Design review of a minibinder against a DUF3168 protein

A leucine set between a tryptophan and a proline, on a loop rich in glycine and proline, was the most distinctive residue of this site. The target was a DUF3168 domain-containing protein from Streptomycetaceae, possibly one domain of a longer chain, and the binder was a helical miniprotein of 79 residues. All structures and binding effects here were computed, not measured, and may be mistaken.

Target sequence: MRDLASLDAELLVVDWLSNHEELTGVLGGKGRIGARNAPPYPRIRITQIPGGAAAGWRWLGTFHIQVEALGDLDRSTARPALHLAFSTAVKALHELTVRPALPGQPVVTAVQALSTGGWLPEPTGQGRYLGVVALTAHPAAG

Starting binder: GDEEQEKIKKLIVFLEDFLFLLEFAQGEDEEYREEAKKQVRVLLKIVKKQIKKYYPYMTDEQKERVKELLAKIDELLNQ

Backbone model:
Amino acid sequence: MRDLASLDAELLVVDWLSNHEELTGVLGGKGRIGARNAPPYPRIRITQIPGGAAAGWRWLGTFHIQVEALGDLDRSTARPALHLAFSTAVKALHELTVRPALPGQPVVTAVQALSTGGWLPEPTGQGRYLGVVALTAHPAAG
Amino acid sequence: GDEEQEKIKKLIVFLEDFLFLLEFAQGEDEEYREEAKKQVRVLLKIVKKQIKKYYPYMTDEQKERVKELLAKIDELLNQ
């Protein structure tokens, strides 16, 4: 049984989103979710805010994830397409709470969007929708 | 130790990014400015709690940088 001290919440989220059919369909491919701002676009960038394990004995924690939907560097990706990508990613994160139990994986018991998302292009002009989600999780049952 | 320092450095980068976003937003329209403030307020609450947790592990230089960043961010959020 893995404990929350070993939980990589960013990796958990990236893996879940990368295997989410509706989201990857909206993005146009599976290689469009990760921790970097890099092609191909549109993509979802996931950034964990440091910290997050709350309880002693490492069995319940809340993790904070910044979610960004990013458009092409030539600014050709439309705002509504990025809004859809962002909204679909947040929807997919909420589905973590109802996924079938998987051996060896943490159980996400709650997901809360801390912001509804907002259109905040990068200073370079690259399109971006940005928001923050909280996940509550405990270790996988052994 | 090295683990605490890596988290502290990342938290300072978040504060620097918040400040940069708010400063950039000054030159944008009202919709952008207000959305930027809203997002920073949410993120800042989270980051402040982590900064408080890691404060004892910060160097004097890091503490001064954090104080400077927070003061500038608060100023822009409250104008």

That leucine, the target's L120, shared its loop with P121 and P123. Strands carrying L130 and V132, and another loop with I49, P50 and G51, made up much of the remaining site, which the binder met with its first two helices. Each round altered the parent, meaning the best design so far, and was compared with it. Every substitution was in the binder.

Round 1. F14W, in helix 1, came out ahead in the prediction. The phenylalanine had rested on the target's I49 and P50, and tryptophan kept both while reaching T47, so its broader ring probably covered the patch better. Elsewhere, binder K38 gained a hydrogen bond to the backbone of target G117, and binder L43 reached target I49, while binder V42 left target L114. W14 was carried forward.

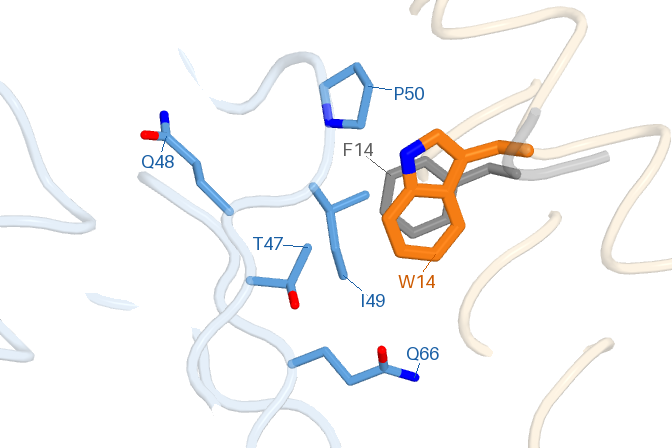
F14W beside target T47, I49, P50 and Q66, with the old side chain gray, the new one orange and target residues blue. Here and below, any dashes link polar atoms that lie close in one sampled model; only those that persist from model to model count as bonds in the text.

Round 2. L43A, in helix 2, came out far behind. Leucine had lain against the target's I49 and V132, but the variant had no reliable placement on the target. Alanine was probably too short to span these two hydrophobic side chains.

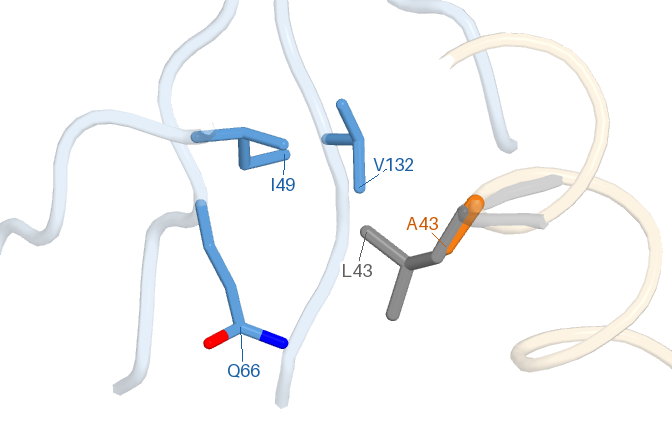
L43A, overlaid on the parent's pose, near target I49, Q66 and V132.

Round 3. With F20E in helix 1, the prediction put the design well behind the parent. The phenylalanine had only grazed target P123, yet the variant found no dependable binding position. A charge may have been unwelcome beside proline, though so light a contact hardly explained the size of the loss.

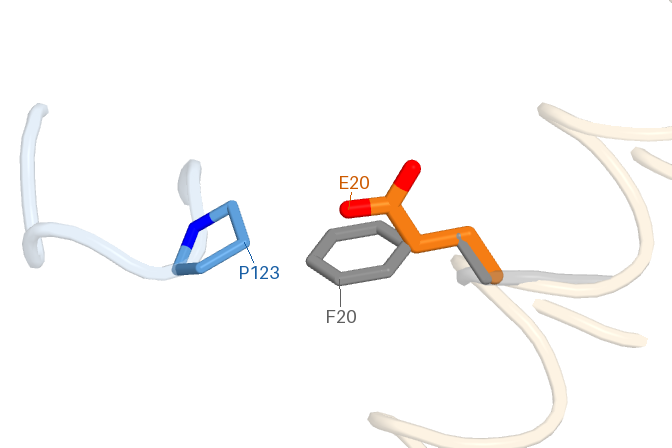
F20E near target P123.

Round 4. Q50S, in helix 2, also came out far behind. The glutamine had lain along the target's P50 and G51, and with serine the complex became uncertain. In this parent, the longer side chain may have helped hold that end of the helix to the loop.

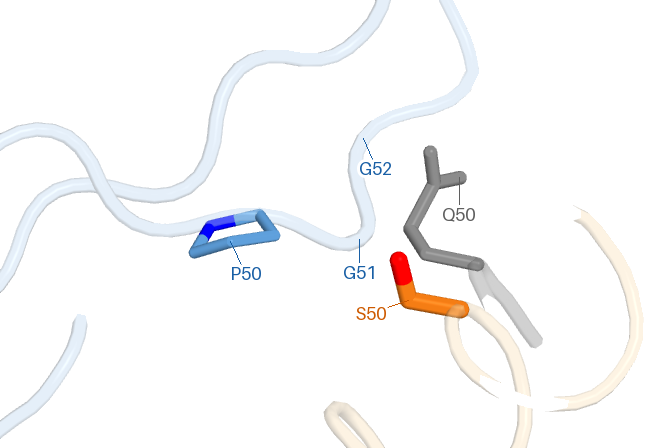
Q50S beside target P50, G51 and G52.

Round 5. Q50M finished a long way behind in the prediction. Methionine offered similar length without the amide, but no convincing arrangement replaced glutamine's contacts with target P50 and G51. Length alone was evidently not enough, and a polar group may have suited the loop's exposed backbone better.

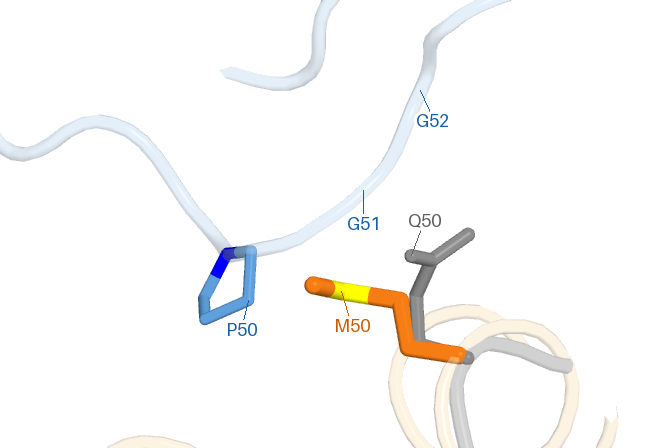
Q50M, superimposed on the parent's pose, beside target P50, G51 and G52.

Round 6. Y32L, in helix 2, left the design far behind. Tyrosine had pressed against the target's L120 and P121 and hydrogen-bonded to the P121 backbone. Leucine had neither the flat ring nor the hydroxyl, and either loss could explain why the variant could not be placed reliably.

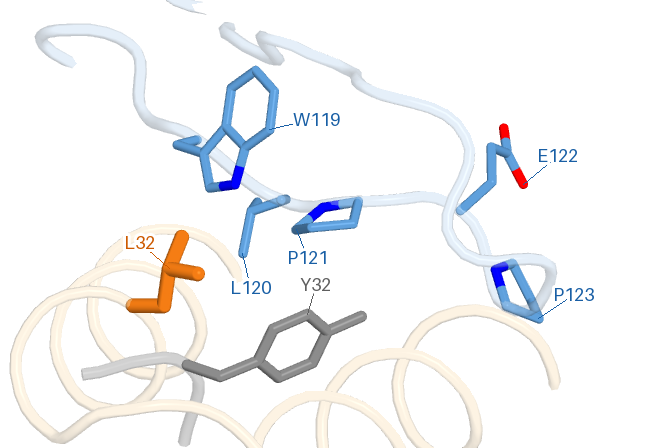
Y32L beside the target loop from W119 to P123.

Round 7. K53E, in helix 2, came out behind by a wide margin. The lysine had made no lasting contact with the target, so the contacts did not explain the variant's uncertain placement. Reversing the charge might have disturbed longer-range electrostatics or the binder's own helix.

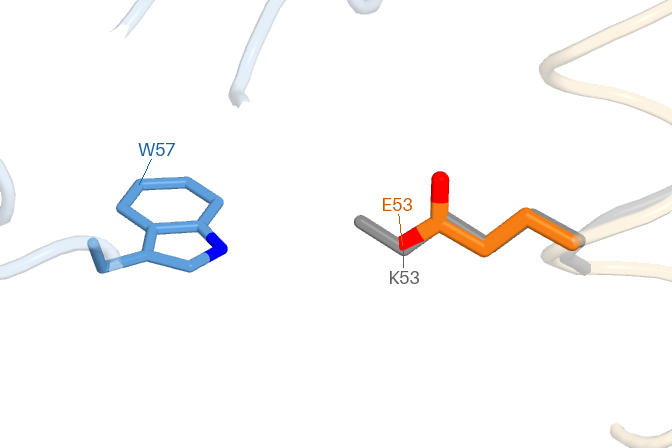
K53E, overlaid on the parent's pose, with target W57.

Round 8. The prediction placed L21D, in helix 1, far behind. Leucine had rested against target L120, and with aspartate no trustworthy complex emerged. Burying a carboxylate against a hydrocarbon side chain is costly, which was a plausible cause.

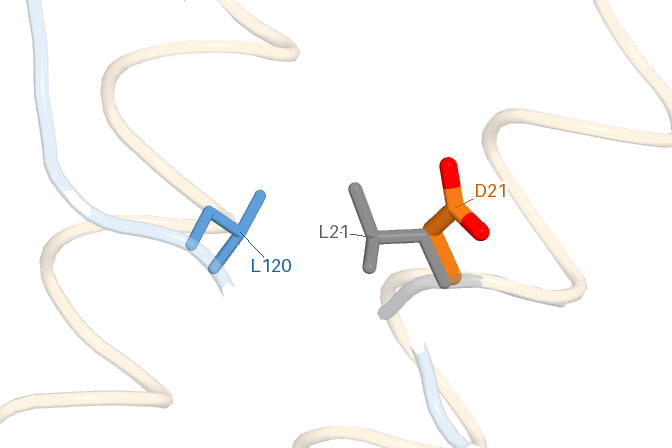
L21D beside target L120.

Round 9. F24L in helix 1, with Y32W and V42I in helix 2, came out far behind. In the parent, F24 had met target P123, Y32 had held target L120 and P121, and V42 had touched target V132. The variant had no dependable position. Losing the tyrosine's hydrogen bond would fit round 6, but no single substitution could be blamed.

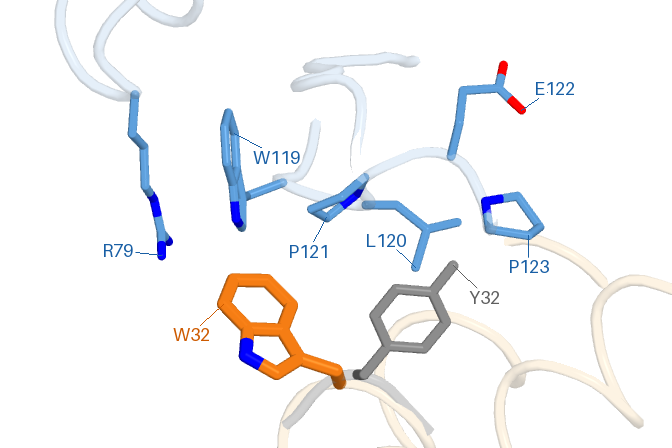
Y32W, superimposed on the parent's pose, near target R79 and the loop from W119 to P123.

Round 10. F20L ended well behind in the prediction. Leucine kept the position hydrophobic, yet like glutamate it gave no credible complex, so charge could not be the whole story. The aromatic ring may have mattered for the binder's own shape as well as for its faint contact with target P123.

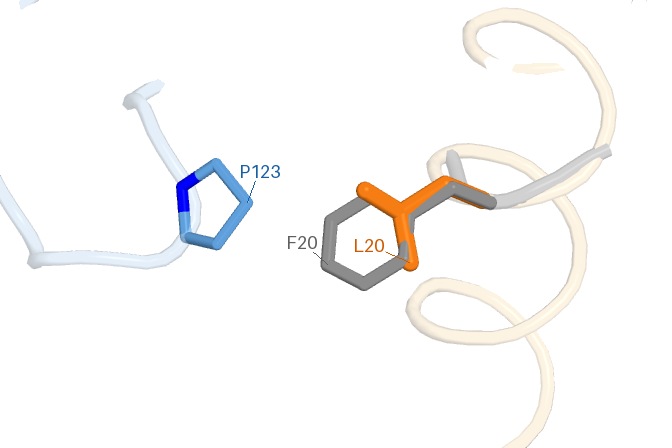
F20L, overlaid on the parent's pose, near target P123.

Round 11. L11F in helix 1, combined with E35A and A36L in helix 2, fell far behind. L11 had touched target P50, E35 had lain along target G118 and L120, and A36 had also met L120. The variant's placement was unresolved. Crowding from the two larger side chains and loss of the glutamate's contacts were both possible, and could not be separated.

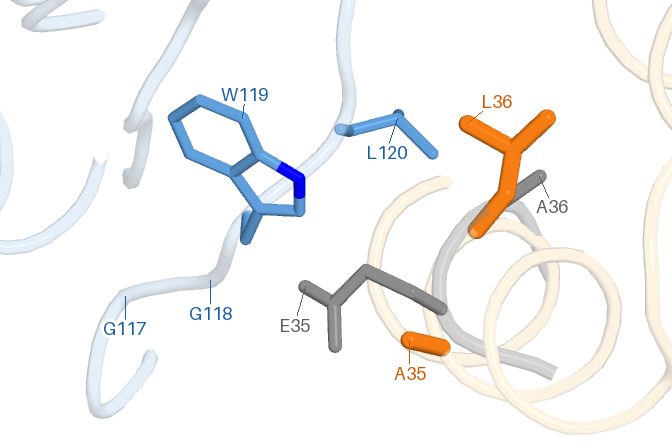
E35A and A36L, superimposed on the parent's pose, beside the target stretch from G117 to L120.

Round 12. E35K alone came out far behind as well. Lysine could in principle have covered target G118 and L120 as glutamate had, but no reliable complex was predicted. That suggested a role for the negative charge, perhaps involving the target's nearby R79, although the parent showed no salt bridge there.

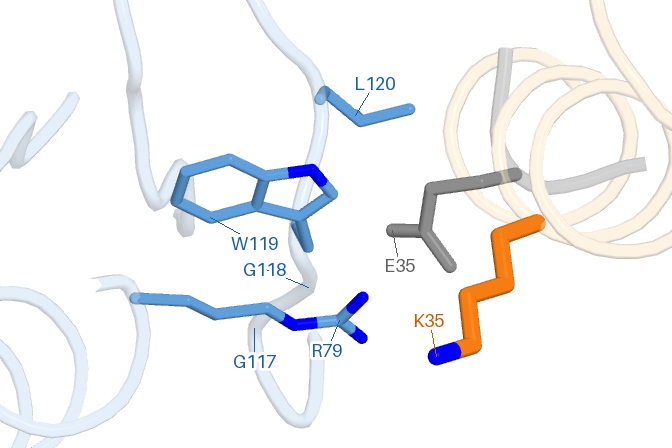
E35K near target R79, G117, G118, W119 and L120.

Round 13. L21A put the design a long way behind in the prediction. Alanine shortened the side chain that had met target L120, and the binder no longer settled in a clear position. Since no charge was added this time, rounds 8 and 13 together suggested a need for hydrophobic bulk.

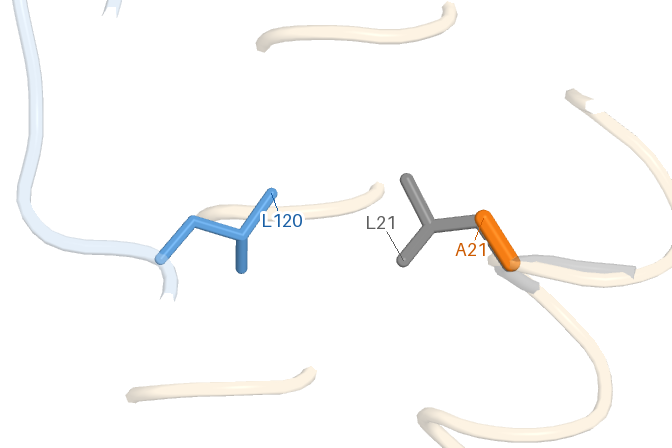
L21A, overlaid on the parent's pose, beside target L120.

Round 14. L43M came out ahead. Methionine touched the same target residues as leucine, I49 and V132, so no new partner accounted for the gain. Its longer, flexible chain may have fitted between them more closely, consistent with alanine's poor showing. M43 joined W14 in the parent.

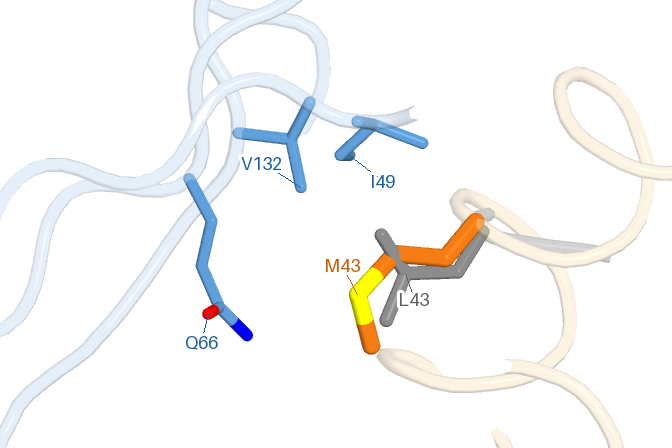
L43M beside target I49, Q66 and V132.

Round 15. D17R, in helix 1, moved the design ahead in the prediction. Neither aspartate nor arginine held a persistent contact with the target, leaving the gain unexplained by the contacts. Arginine's greater preference for helices, or the change in charge, may have helped. R17 was kept.

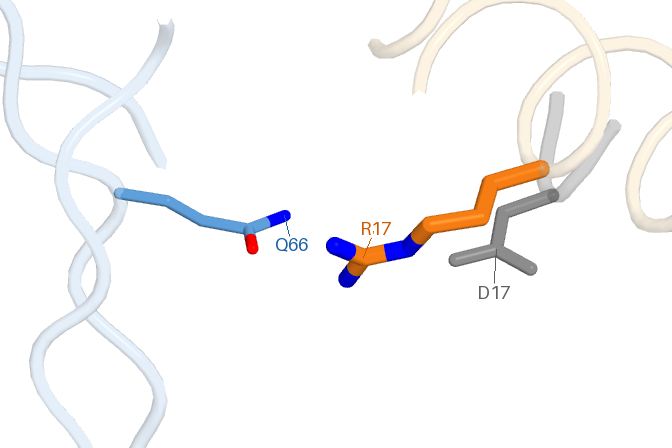
D17R with target Q66.

Round 16. Q50S, now on a parent carrying M43 and R17, came out about level. Serine only brushed the target's P50 and G51, where glutamine had sat firmly, while binder I46 gained contact with G51. The contrast with round 4 suggested that the improved parent depended less on the glutamine. The parent stayed unchanged.

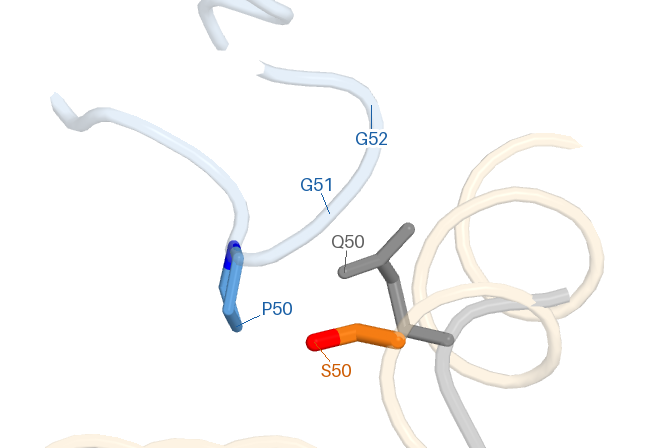
Q50S beside target P50, G51 and G52.

Round 17. Q39H, in helix 2, came out far behind in the prediction. Glutamine had rested on target L130 and hydrogen-bonded to its backbone. Histidine still touched L130 and reached target L120, but bonded to target Q66 instead. Binder A36 also lost target L120, and binder K38 lost its bond to target G117. The new hydrogen bond apparently could not make up for these losses.

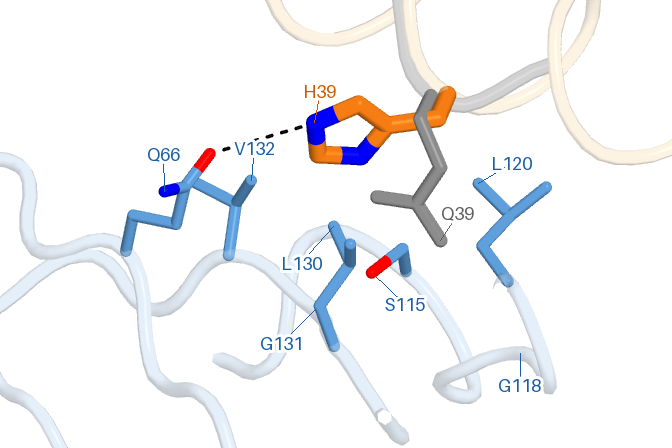
Q39H among target Q66, L120, L130 and V132.

Round 18. Q39R likewise finished far behind. Glutamine's hold on the target's L130 gave way to a complex too uncertain to interpret. Arginine is longer and charged, and with histidine also trailing, the position seemed to need an amide of just the length to reach the strand backbone.

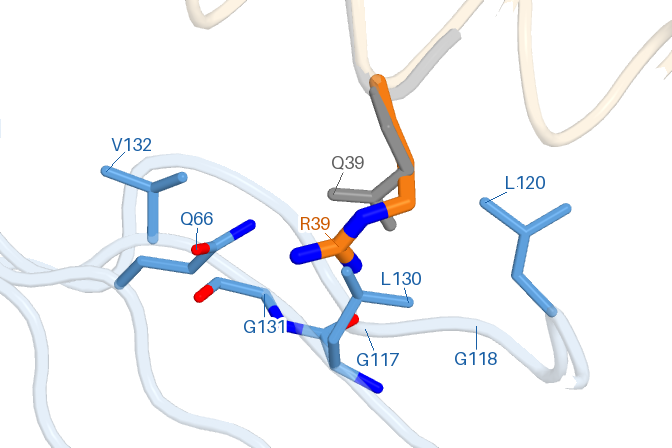
Q39R, superimposed on the parent's pose, near target Q66, L120, L130 and V132.

Round 19. K10D and F24H in helix 1, together with Q50S, came out ahead in the prediction. D10 skimmed target P50 as lysine had, H24 kept a ring against target P123, and S50 touched P50 but not G51. Binder I46 and K49 took up target G51, while binder L11 left P50. Serine alone had been level on this parent, so the gain probably involved K10D or F24H, but neither was tested alone. All three were kept.

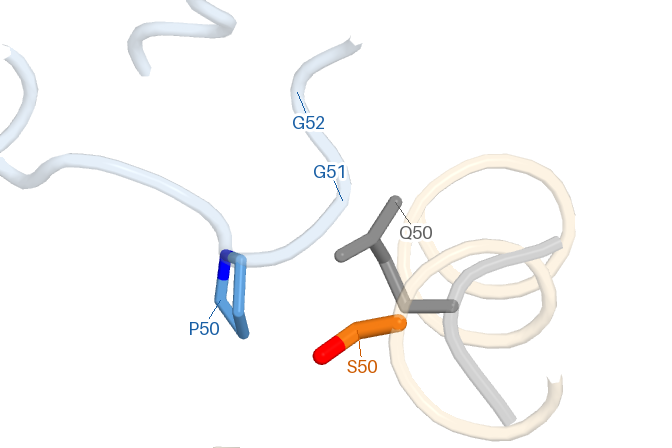
Q50S beside target P50, G51 and G52.

The round 19 design was the best overall, carrying K10D, F14W, D17R, F24H, L43M and Q50S. It came out far ahead of the start in the prediction, with a confidently modelled interface.

Final binder: GDEEQEKIKDLIVWLERFLFLLEHAQGEDEEYREEAKKQVRVMLKIVKKSIKKYYPYMTDEQKERVKELLAKIDELLNQ

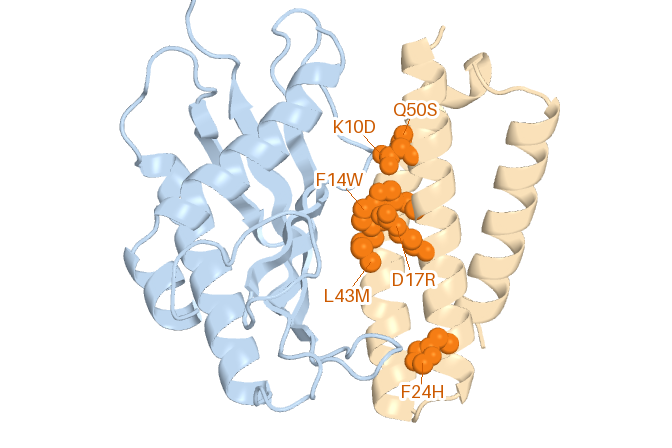
The final complex, with the target pale blue, the binder pale orange and side chains that differ from the start as orange spheres.

The predictions favored close hydrophobic cover of two areas of this target. Around the target's I49, they preferred tryptophan at binder position 14, which ended against target T47, I49, P50 and Q66, and methionine at 43, spanning target I49 and V132. Binder V42 and I46 flanked the methionine. Around the target's L120, they favored leucine at binder position 21, tyrosine at 32 and glutamate at 35, with phenylalanine at 20 facing target P123. Phenylalanine and histidine both served at binder position 24.

The favored designs also kept two hydrogen bonds to the target's backbone, from binder Y32 to P121 and from binder Q39 to L130. Arginine was preferred to aspartate at binder position 17, and serine at 50 was tolerated only once other positions had improved. The predictions argued against shrinking the binder's side chains at 21 or 43, placing acids at 20 or 21, reversing the charge at 35 or 53, and replacing F20, Y32 or Q39 with the alternatives tried.